The target is TATA-box-binding protein 2.

Target sequence: MAEAAALEGSEPVDLTKHPSGIIPTLQNIVSTVNLDCKLDLKAIALQARNAEYNPKRFAAVIMRIREPKTTALIFASGKMVCTGAKSEQQSKLAARKYARIIQKLGFPAKFKDFKIQNIVASCDVKFPIRLEGLAYSHGAFSSYEPELFPGLIYRMRQPKIVLLIFVSGKIVLTGAKVREETYSAFENIYPVLTEFRKVQQ

Starting nanobody, numbered sequentially rather than by an antibody scheme: EVQLVESGGGLVQPGGSLRLSCAASGFTSDDDFMSWVRQAPGKGLEWVATIRLILNGIDYVDSVKGRFTISRDNAKKSLYLQMNSLRAEDTAVYYCAKLDILSGLRYSRGQGTLVTVSS

Computed backbone of the complex, before any changes:
Amino acid sequence: MAEAAALEGSEPVDLTKHPSGIIPTLQNIVSTVNLDCKLDLKAIALQARNAEYNPKRFAAVIMRIREPKTTALIFASGKMVCTGAKSEQQSKLAARKYARIIQKLGFPAKFKDFKIQNIVASCDVKFPIRLEGLAYSHGAFSSYEPELFPGLIYRMRQPKIVLLIFVSGKIVLTGAKVREETYSAFENIYPVLTEFRKVQQ
Amino acid sequence: EVQLVESGGGLVQPGGSLRLSCAASGFTSDDDFMSWVRQAPGKGLEWVATIRLILNGIDYVDSVKGRFTISRDNAKKSLYLQMNSLRAEDTAVYYCAKLDILSGLRYSRGQGTLVTVSS
């Protein structure tokens, strides 16, 4: 017999790790690092090519690099926030590049206490969801105010993850510090999403 | 600390058009949900439209579908609402709103801009 066509195009999902068959896609990694030196933000903004600084509106220099495509928020204290990376490894790589830029500007920047602070992920269950029913049934976890926002906000307690659930079946997960929390939260909510699937005739 | 400032409201005849703008100060993330919410005289708040880049998604309340277009310019840190075929029922104060998922779902709203649709 010929091999099954299912071996073409992609790796199969490991159902022992992801019983739903759906792996949330990492969309944004937020990390922090301590450059461990005081910074002259006006001097940085004057010398750096890809930097913005308006202290009347925001207390940090906003700097960008293209690879990994990210944005850094750099504070006078030497604290730095890195955003926009799509993996933990890329976030750390980007943060190191920003630290090196600061070093080249003449500051004795270190790379202390690097930490992943938040992982934002998304996926699509590919069926519509009855949000009013879900909110009623899971009221202790749910905030659903469609007059203000079209998604249901689900605050899961174990793991401590916030999910944004839309009628379309699109899901956003935020609050994880390790990706396994994101995956666990999704596997926990998936049976609930299936229970409140909107049946269309 | 992000401040949202709306502009572009005014008086317009039924069938007319307006474009609302919302300027954000400080840092904004592509992950944020940006919305327009309105309040008609003597009424409660009504969500109008939301845009976010993470799901490549735009949603509208049914009453404005086909007439209003929400858009976002990340380089200018601006949110827009193009309103066409305006009706008297669209008369409201329009607020720009942001749900900040990086800061634990902090909701921010501007001071609003008045749109009056009357002949």

All structures and effects on binding described here are computed, not measured.

## Trial 1: Three loops

The binder mutations p.Phe33Pro/p.Ile54Leu/p.Leu102Ala alter every CDR. Phe33 rests on target Phe149, Leu164 and Phe166, Ile54 on target Gln27, Val120 and Val172, and Leu102 on target Val30. By the model, the variant is less likely to bind, so the starting nanobody remains the working design. No reliable pose emerges; losing the aromatic ring is one possible cause.

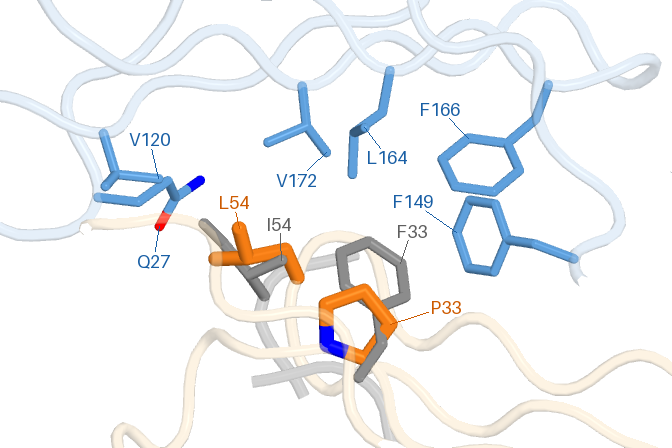
Binder p.Ile54Leu/p.Phe33Pro near target Gln27, Phe149 and Phe166, with old side chains gray, new ones orange and target residues blue. Throughout, dashed lines are the polar contacts of just the one model drawn; a bond that most other predictions lack is treated as absent in the text.

## Trial 2: Position 27

In CDR1, p.Phe27Ile replaces a ring lying against target Phe58 and Leu73. Predicted binding becomes less likely, and Phe27 stays. The binder cannot be placed with confidence, but a branched side chain may substitute poorly for a broad ring.

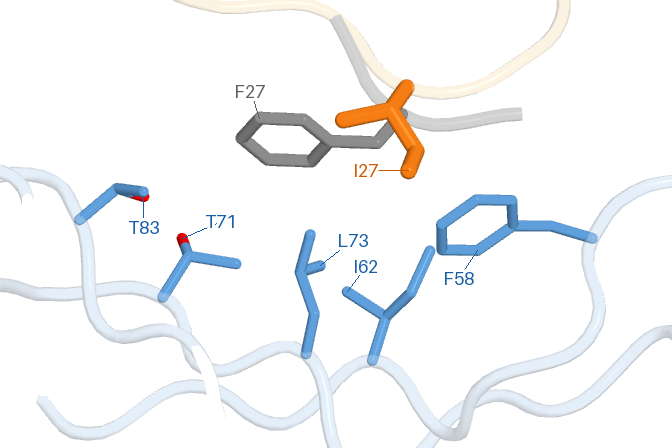
Binder p.Phe27Ile beside target Phe58, Ile62 and Leu73.

## Trial 3: Position 50

The CDR2 mutation p.Thr50His changes a residue touching target Pro150. The model finds binding far more likely, and this becomes the working design. His50 still meets Pro150. Binder Asp31, Leu45 and Arg52 gain contacts with target Val120, Glu147 and Val172, respectively, while binder Ile54 leaves Val120. In this setting, the larger side chain may seat the whole binder better.

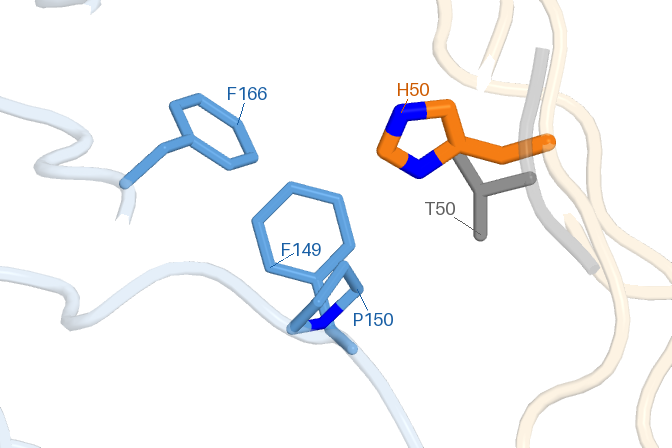
Binder p.Thr50His beside target Phe149, Pro150 and Phe166.

## Trial 4: Along CDR2

With p.His50Thr/p.Ile54Leu/p.Asn56Arg, the binder changes residues touching target Pro150, Gln27 and Lys170, respectively. It is less likely to bind, by the model, and is set aside. Thr50 only grazes Pro150, Leu54 meets target Gln27 and Val120, and Arg56 has no stable partner. The contacts gained with His50 disappear, which may explain the decline.

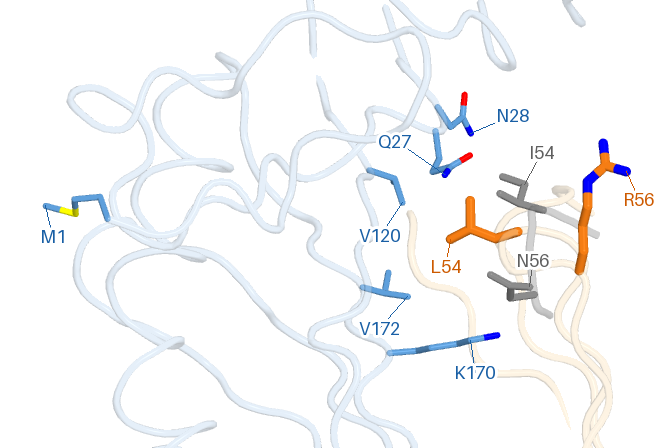
Binder p.Ile54Leu/p.Asn56Arg near target Gln27, Val120 and Lys170.

## Trial 5: Positions 50 and 56

Next, p.His50Thr/p.Asn56Gly replaces the binder's partners for target Pro150 and Lys170. Modelled binding is far less likely, and neither mutation is kept. Thr50 again only brushes Pro150, the same neighboring contacts vanish, and Gly56 holds no lasting contact. Glycine's flexibility may add to the cost.

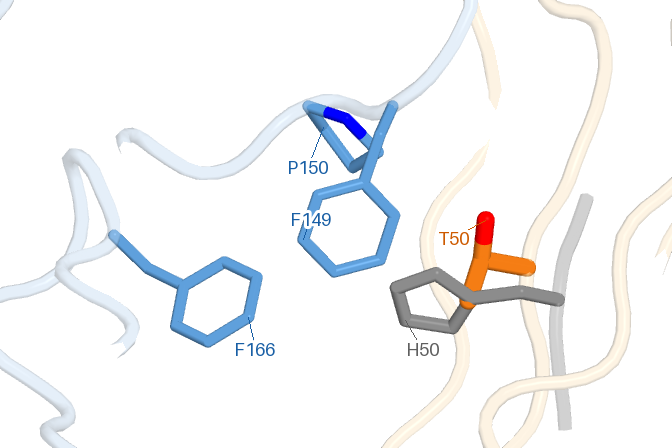
Binder p.His50Thr near target Phe149 and Pro150.

## Trial 6: Positions 28 and 105

In p.Thr28Ile/p.Leu105Val, binder Thr28 starts without a steady partner, while Leu105 in CDR3 lies on target Ile153, Val162 and Leu164. The model rates this variant more likely to bind, and both mutations join the working design. Ile28 also lacks a stable contact, and Val105 keeps only Ile153 and Val162. The contacts do not explain the gain.

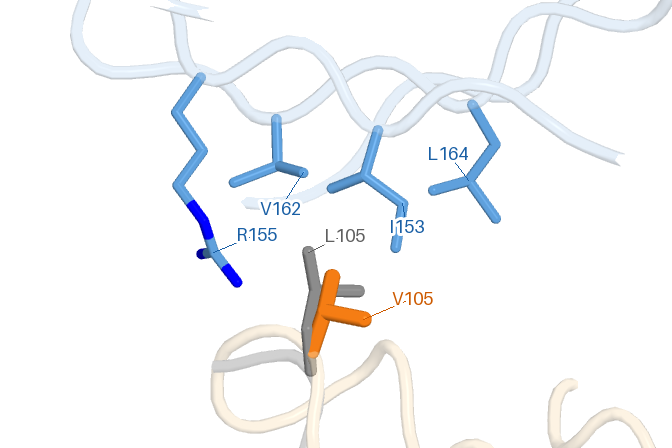
Binder p.Leu105Val beside target Ile153, Val162 and Leu164.

## Trial 7: Positions 26, 101 and 102

Before p.Gly26His/p.Ile101Thr/p.Leu102Asp, binder Gly26 skims target Arg57 and Phe58, and Ile101 makes a backbone hydrogen bond with target Thr174. Binder Leu102 covers target Val30 and makes a backbone bond with target Asn118. The variant is far less likely to bind in the model and is dropped.

His26 brushes Phe58, Thr101 keeps its bond, and Asp102 hydrogen-bonds to Asn118 but leaves Val30. Binder Lys77 also loses its salt bridge to target Glu52. Putting a charge beside hydrophobic Val30 is a plausible cost, though not tested alone.

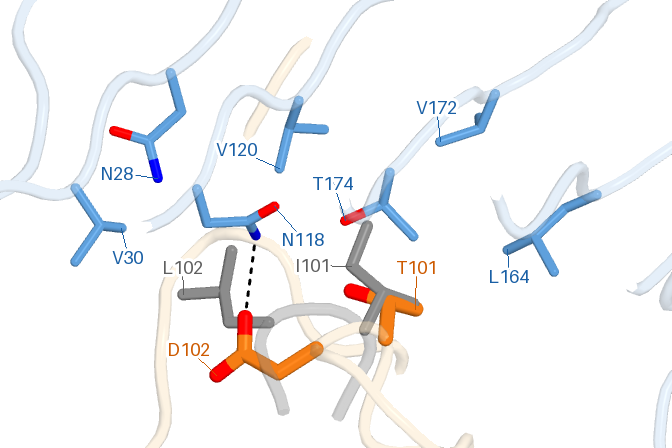
Binder p.Leu102Asp/p.Ile101Thr near target Val30, Asn118 and Thr174.

## Trial 8: Positions 31 and 107

The pair p.Asp31Phe/p.Tyr107Leu replaces an aspartate that hydrogen-bonds to target Asn28 and touches target Val120, and a tyrosine on target Leu148. Computed binding is far less likely, so the working design stands. Phe31 contacts target Gln27 and Asn28 without the hydrogen bond, and Leu107 retains Leu148, which binder Trp47 loses. A bulky nonpolar ring may suit those two amides poorly.

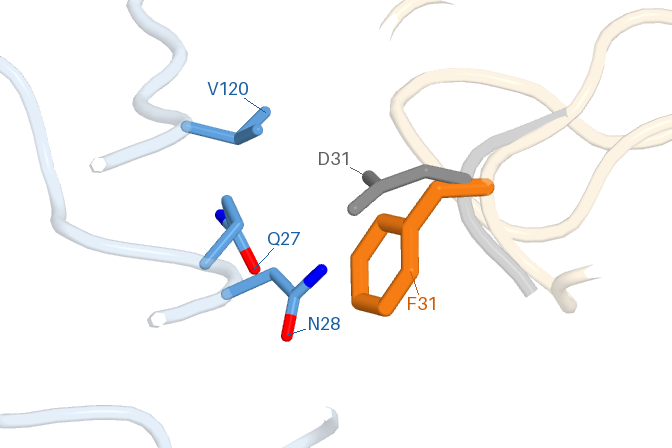
Binder p.Asp31Phe beside target Gln27, Asn28 and Val120.

## Trial 9: Positions 33 and 105

Here p.Phe33Arg/p.Val105Trp alters the ring on target Phe149, Leu164 and Phe166, and the valine on target Ile153 and Val162. The model judges binding far less likely, and both are discarded. There is no dependable pose to inspect. A buried charge at 33 or crowding at 105 could be responsible.

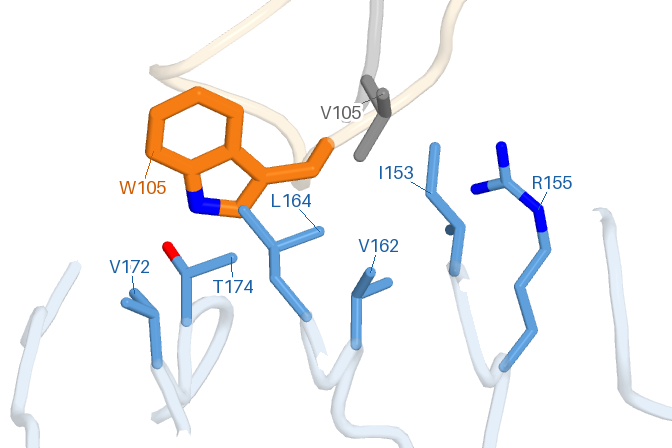
Binder p.Val105Trp near target Ile153, Arg155 and Val162.

## Trial 10: Positions 105 and 107

In CDR3, p.Val105Leu/p.Tyr107Met changes the valine against target Ile153 and Val162 and the tyrosine against target Leu148. This variant is less likely to bind, by the model, and is not kept. Leu105 regains target Leu164, while Met107 scarcely reaches target Leu148 and Phe149. Either the lost ring or the longer residue at 105 may matter; an added contact does not guarantee a gain.

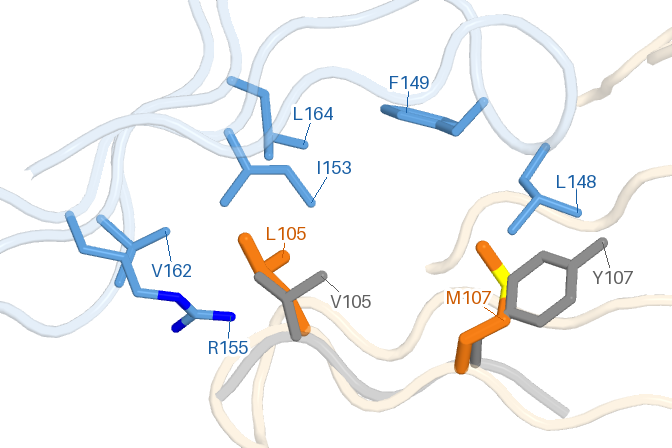
Binder p.Val105Leu/p.Tyr107Met near target Leu148, Ile153 and Leu164.

## Trial 11: Position 54

On its own, p.Ile54Pro replaces a side chain touching target Gln27. Predicted binding is about as likely as before, and the working design is unchanged. Pro54 makes only glancing contact with Gln27, suggesting that this packing contributes little.

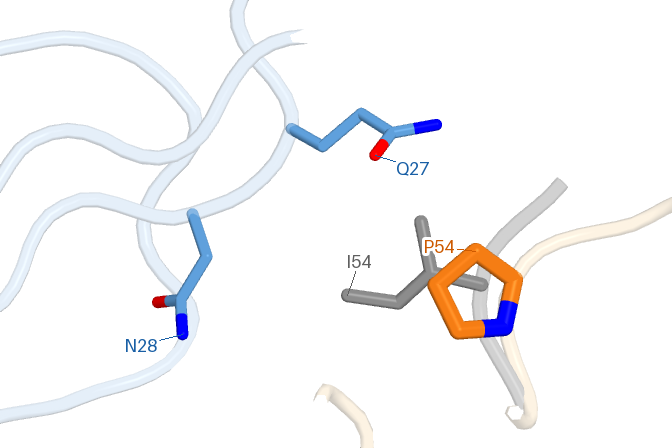
Binder p.Ile54Pro beside target Gln27 and Asn28.

## Trial 12: Positions 27 and 105

The mutations are p.Phe27Leu/p.Val105Leu. Binder Phe27 now spans target Phe58, Ile62, Thr71 and Leu73, and Val105 meets target Ile153 and Val162. By the model, binding is far less likely, and the pair is rejected. Leu27 retains only Leu73, Leu105 adds target Leu164, and binder Leu102 loses its backbone bond with target Asn118. Together with trial 2, this suggests that position 27 needs its ring, although Leu105 may share the cost.

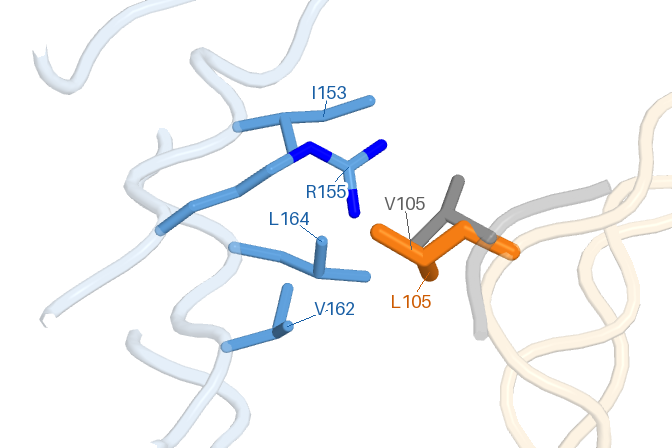
Binder p.Val105Leu beside target Ile153, Val162 and Leu164.

## Trial 13: Positions 50, 54 and 103

In p.His50Thr/p.Ile54Pro/p.Ser103Leu, the outgoing histidine touches target Pro150, the isoleucine touches target Gln27, and the serine has no consistent partner. The combination is more likely to bind, by the model, and becomes the working design.

Thr50 and Pro54 touch the target only lightly, but Leu103 settles on target Val30, and binder Ile101 gains a backbone bond with target Asn118. Framework Ser25 and Val37 reach target Arg57 and Leu148, respectively, while binder Asp31, Val105 and Tyr107 lose some packing. Better CDR3 anchoring may outweigh giving up His50, but no variant isolates Leu103.

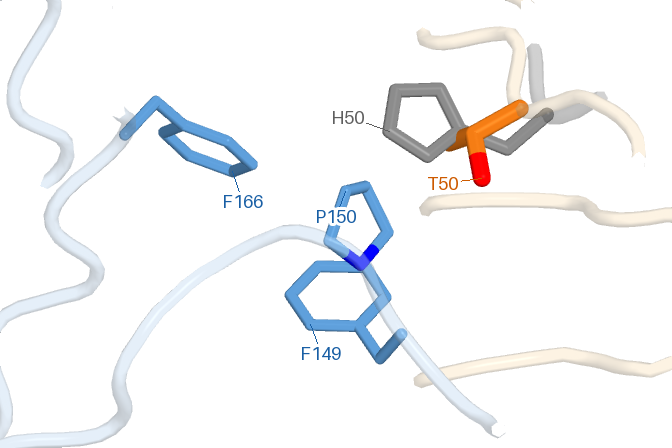
Binder p.His50Thr with target Phe149, Pro150 and Phe166.

## Trial 14: Position 101

The mutation p.Ile101Gln replaces a residue that lies on target Leu164 and Thr174 and makes backbone bonds with target Asn118 and Thr174. Modelled binding becomes far less likely, so Ile101 stays. Gln101 keeps only the Asn118 bond. Binder Leu102 loses its hold on target Asn28 and Asn118, and Leu103 leaves target Val30. The branched hydrophobic side chain probably positions this whole stretch of loop.

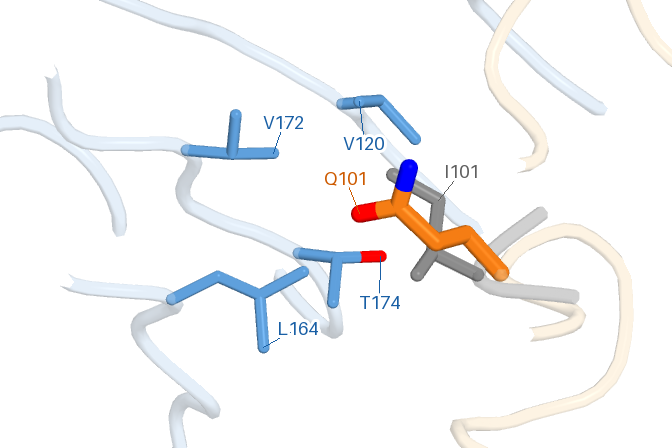
Binder p.Ile101Gln near target Leu164, Val172 and Thr174.

## Trial 15: Position 31

With p.Asp31Asn, the binder residue hydrogen-bonded to target Asn28 loses its charge. The model finds binding about equally likely, and Asp31 is retained. Asn31 still rests against Asn28 without the bond, so neither charge nor bond appears essential.

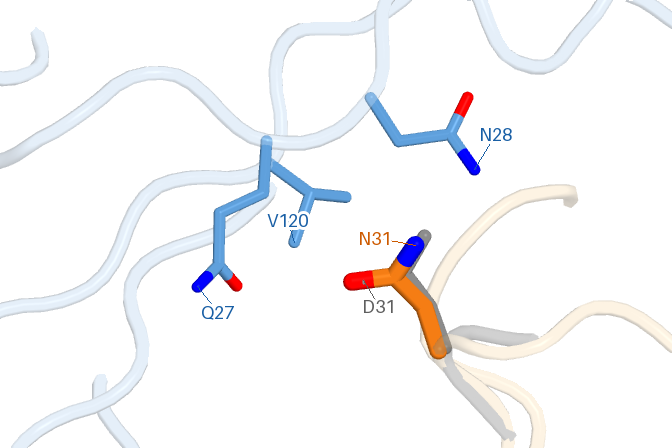
Binder p.Asp31Asn beside target Gln27 and Asn28.

## Trial 16: Positions 31 and 56

Now p.Asp31Gln/p.Asn56Arg changes the binder's partners for target Asn28 and Lys170. The predicted likelihood of binding is essentially unchanged, and neither is adopted. Gln31 touches Asn28, binder Asp30 takes over the hydrogen bonding, and Arg56 finds no steady partner. Position 31 seems to accept several polar side chains.

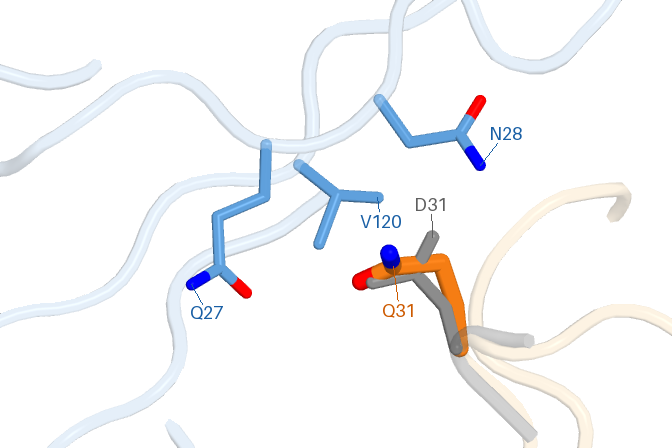
Binder p.Asp31Gln beside target Gln27, Asn28 and Val120.

## Trial 17: Positions 33 and 107

The pair p.Phe33Met/p.Tyr107Trp replaces the ring on target Phe149, Leu164 and Phe166 and a tyrosine now just brushing target Leu148. The variant is less likely to bind, by the model, and is dropped. Met33 keeps the same partners and Trp107 reaches Phe149, but CDR2 contacts shift, with binder Arg52 losing target Gln27 and Val172. Flexible methionine may fit the aromatic patch less well, though its effect is not isolated.

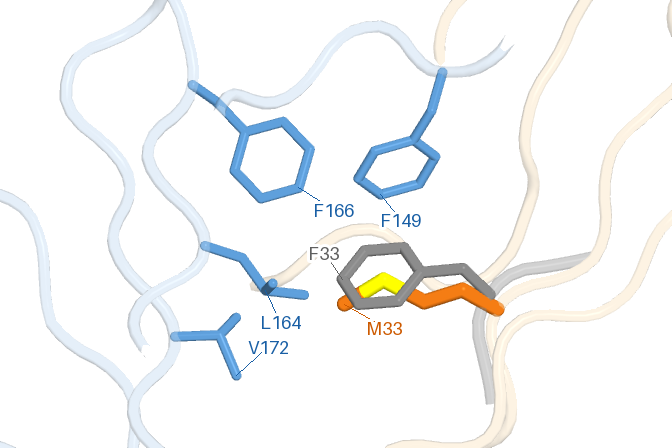
Binder p.Phe33Met beside target Phe149, Leu164 and Phe166.

## What the target asks of a binder

The best design comes from trial 13 and carries p.Thr28Ile/p.Ile54Pro/p.Ser103Leu/p.Leu105Val. By the model, it is far more likely to bind than the start, and its interface is predicted with confidence.

Final sequence: EVQLVESGGGLVQPGGSLRLSCAASGFISDDDFMSWVRQAPGKGLEWVATIRLPLNGIDYVDSVKGRFTISRDNAKKSLYLQMNSLRAEDTAVYYCAKLDILLGVRYSRGQGTLVTVSS

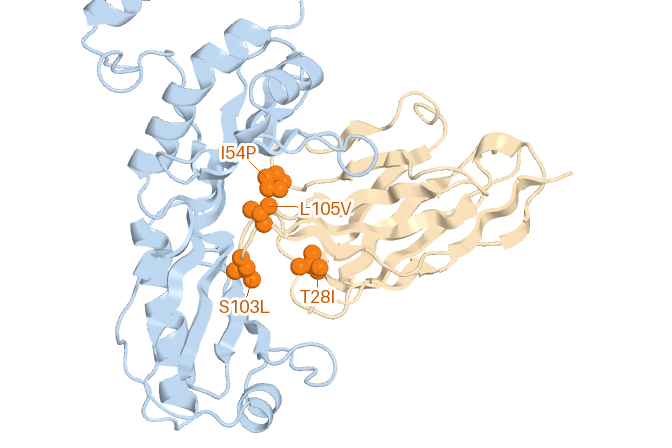
The final complex, with the target pale blue, the binder pale orange and side chains that differ from the start as orange spheres.

The predictions favor phenylalanine at two binder positions: 27, against target Phe58, Thr71 and Leu73, and 33, against target Phe149, Leu164 and Phe166. They also favor a hydrophobic CDR3, with Ile101 on target Leu164 and Thr174, Leu102 and Leu103 on target Val30, a compact Val105 on target Val162, and backbone bonds to target Asn118 and Thr174. Framework Val37, Leu45 and Trp47 meet the target loop around Leu148, though none is varied here.

Binder position 31 tolerates polar alternatives, 54 accepts proline, and the choice at 50 appears to depend on the other mutations. The predictions most directly discourage isoleucine at 27 and glutamine at 101. On the evidence of combined mutations, they also argue against charge at 33 or 102 and bulky rings at 31 or 105.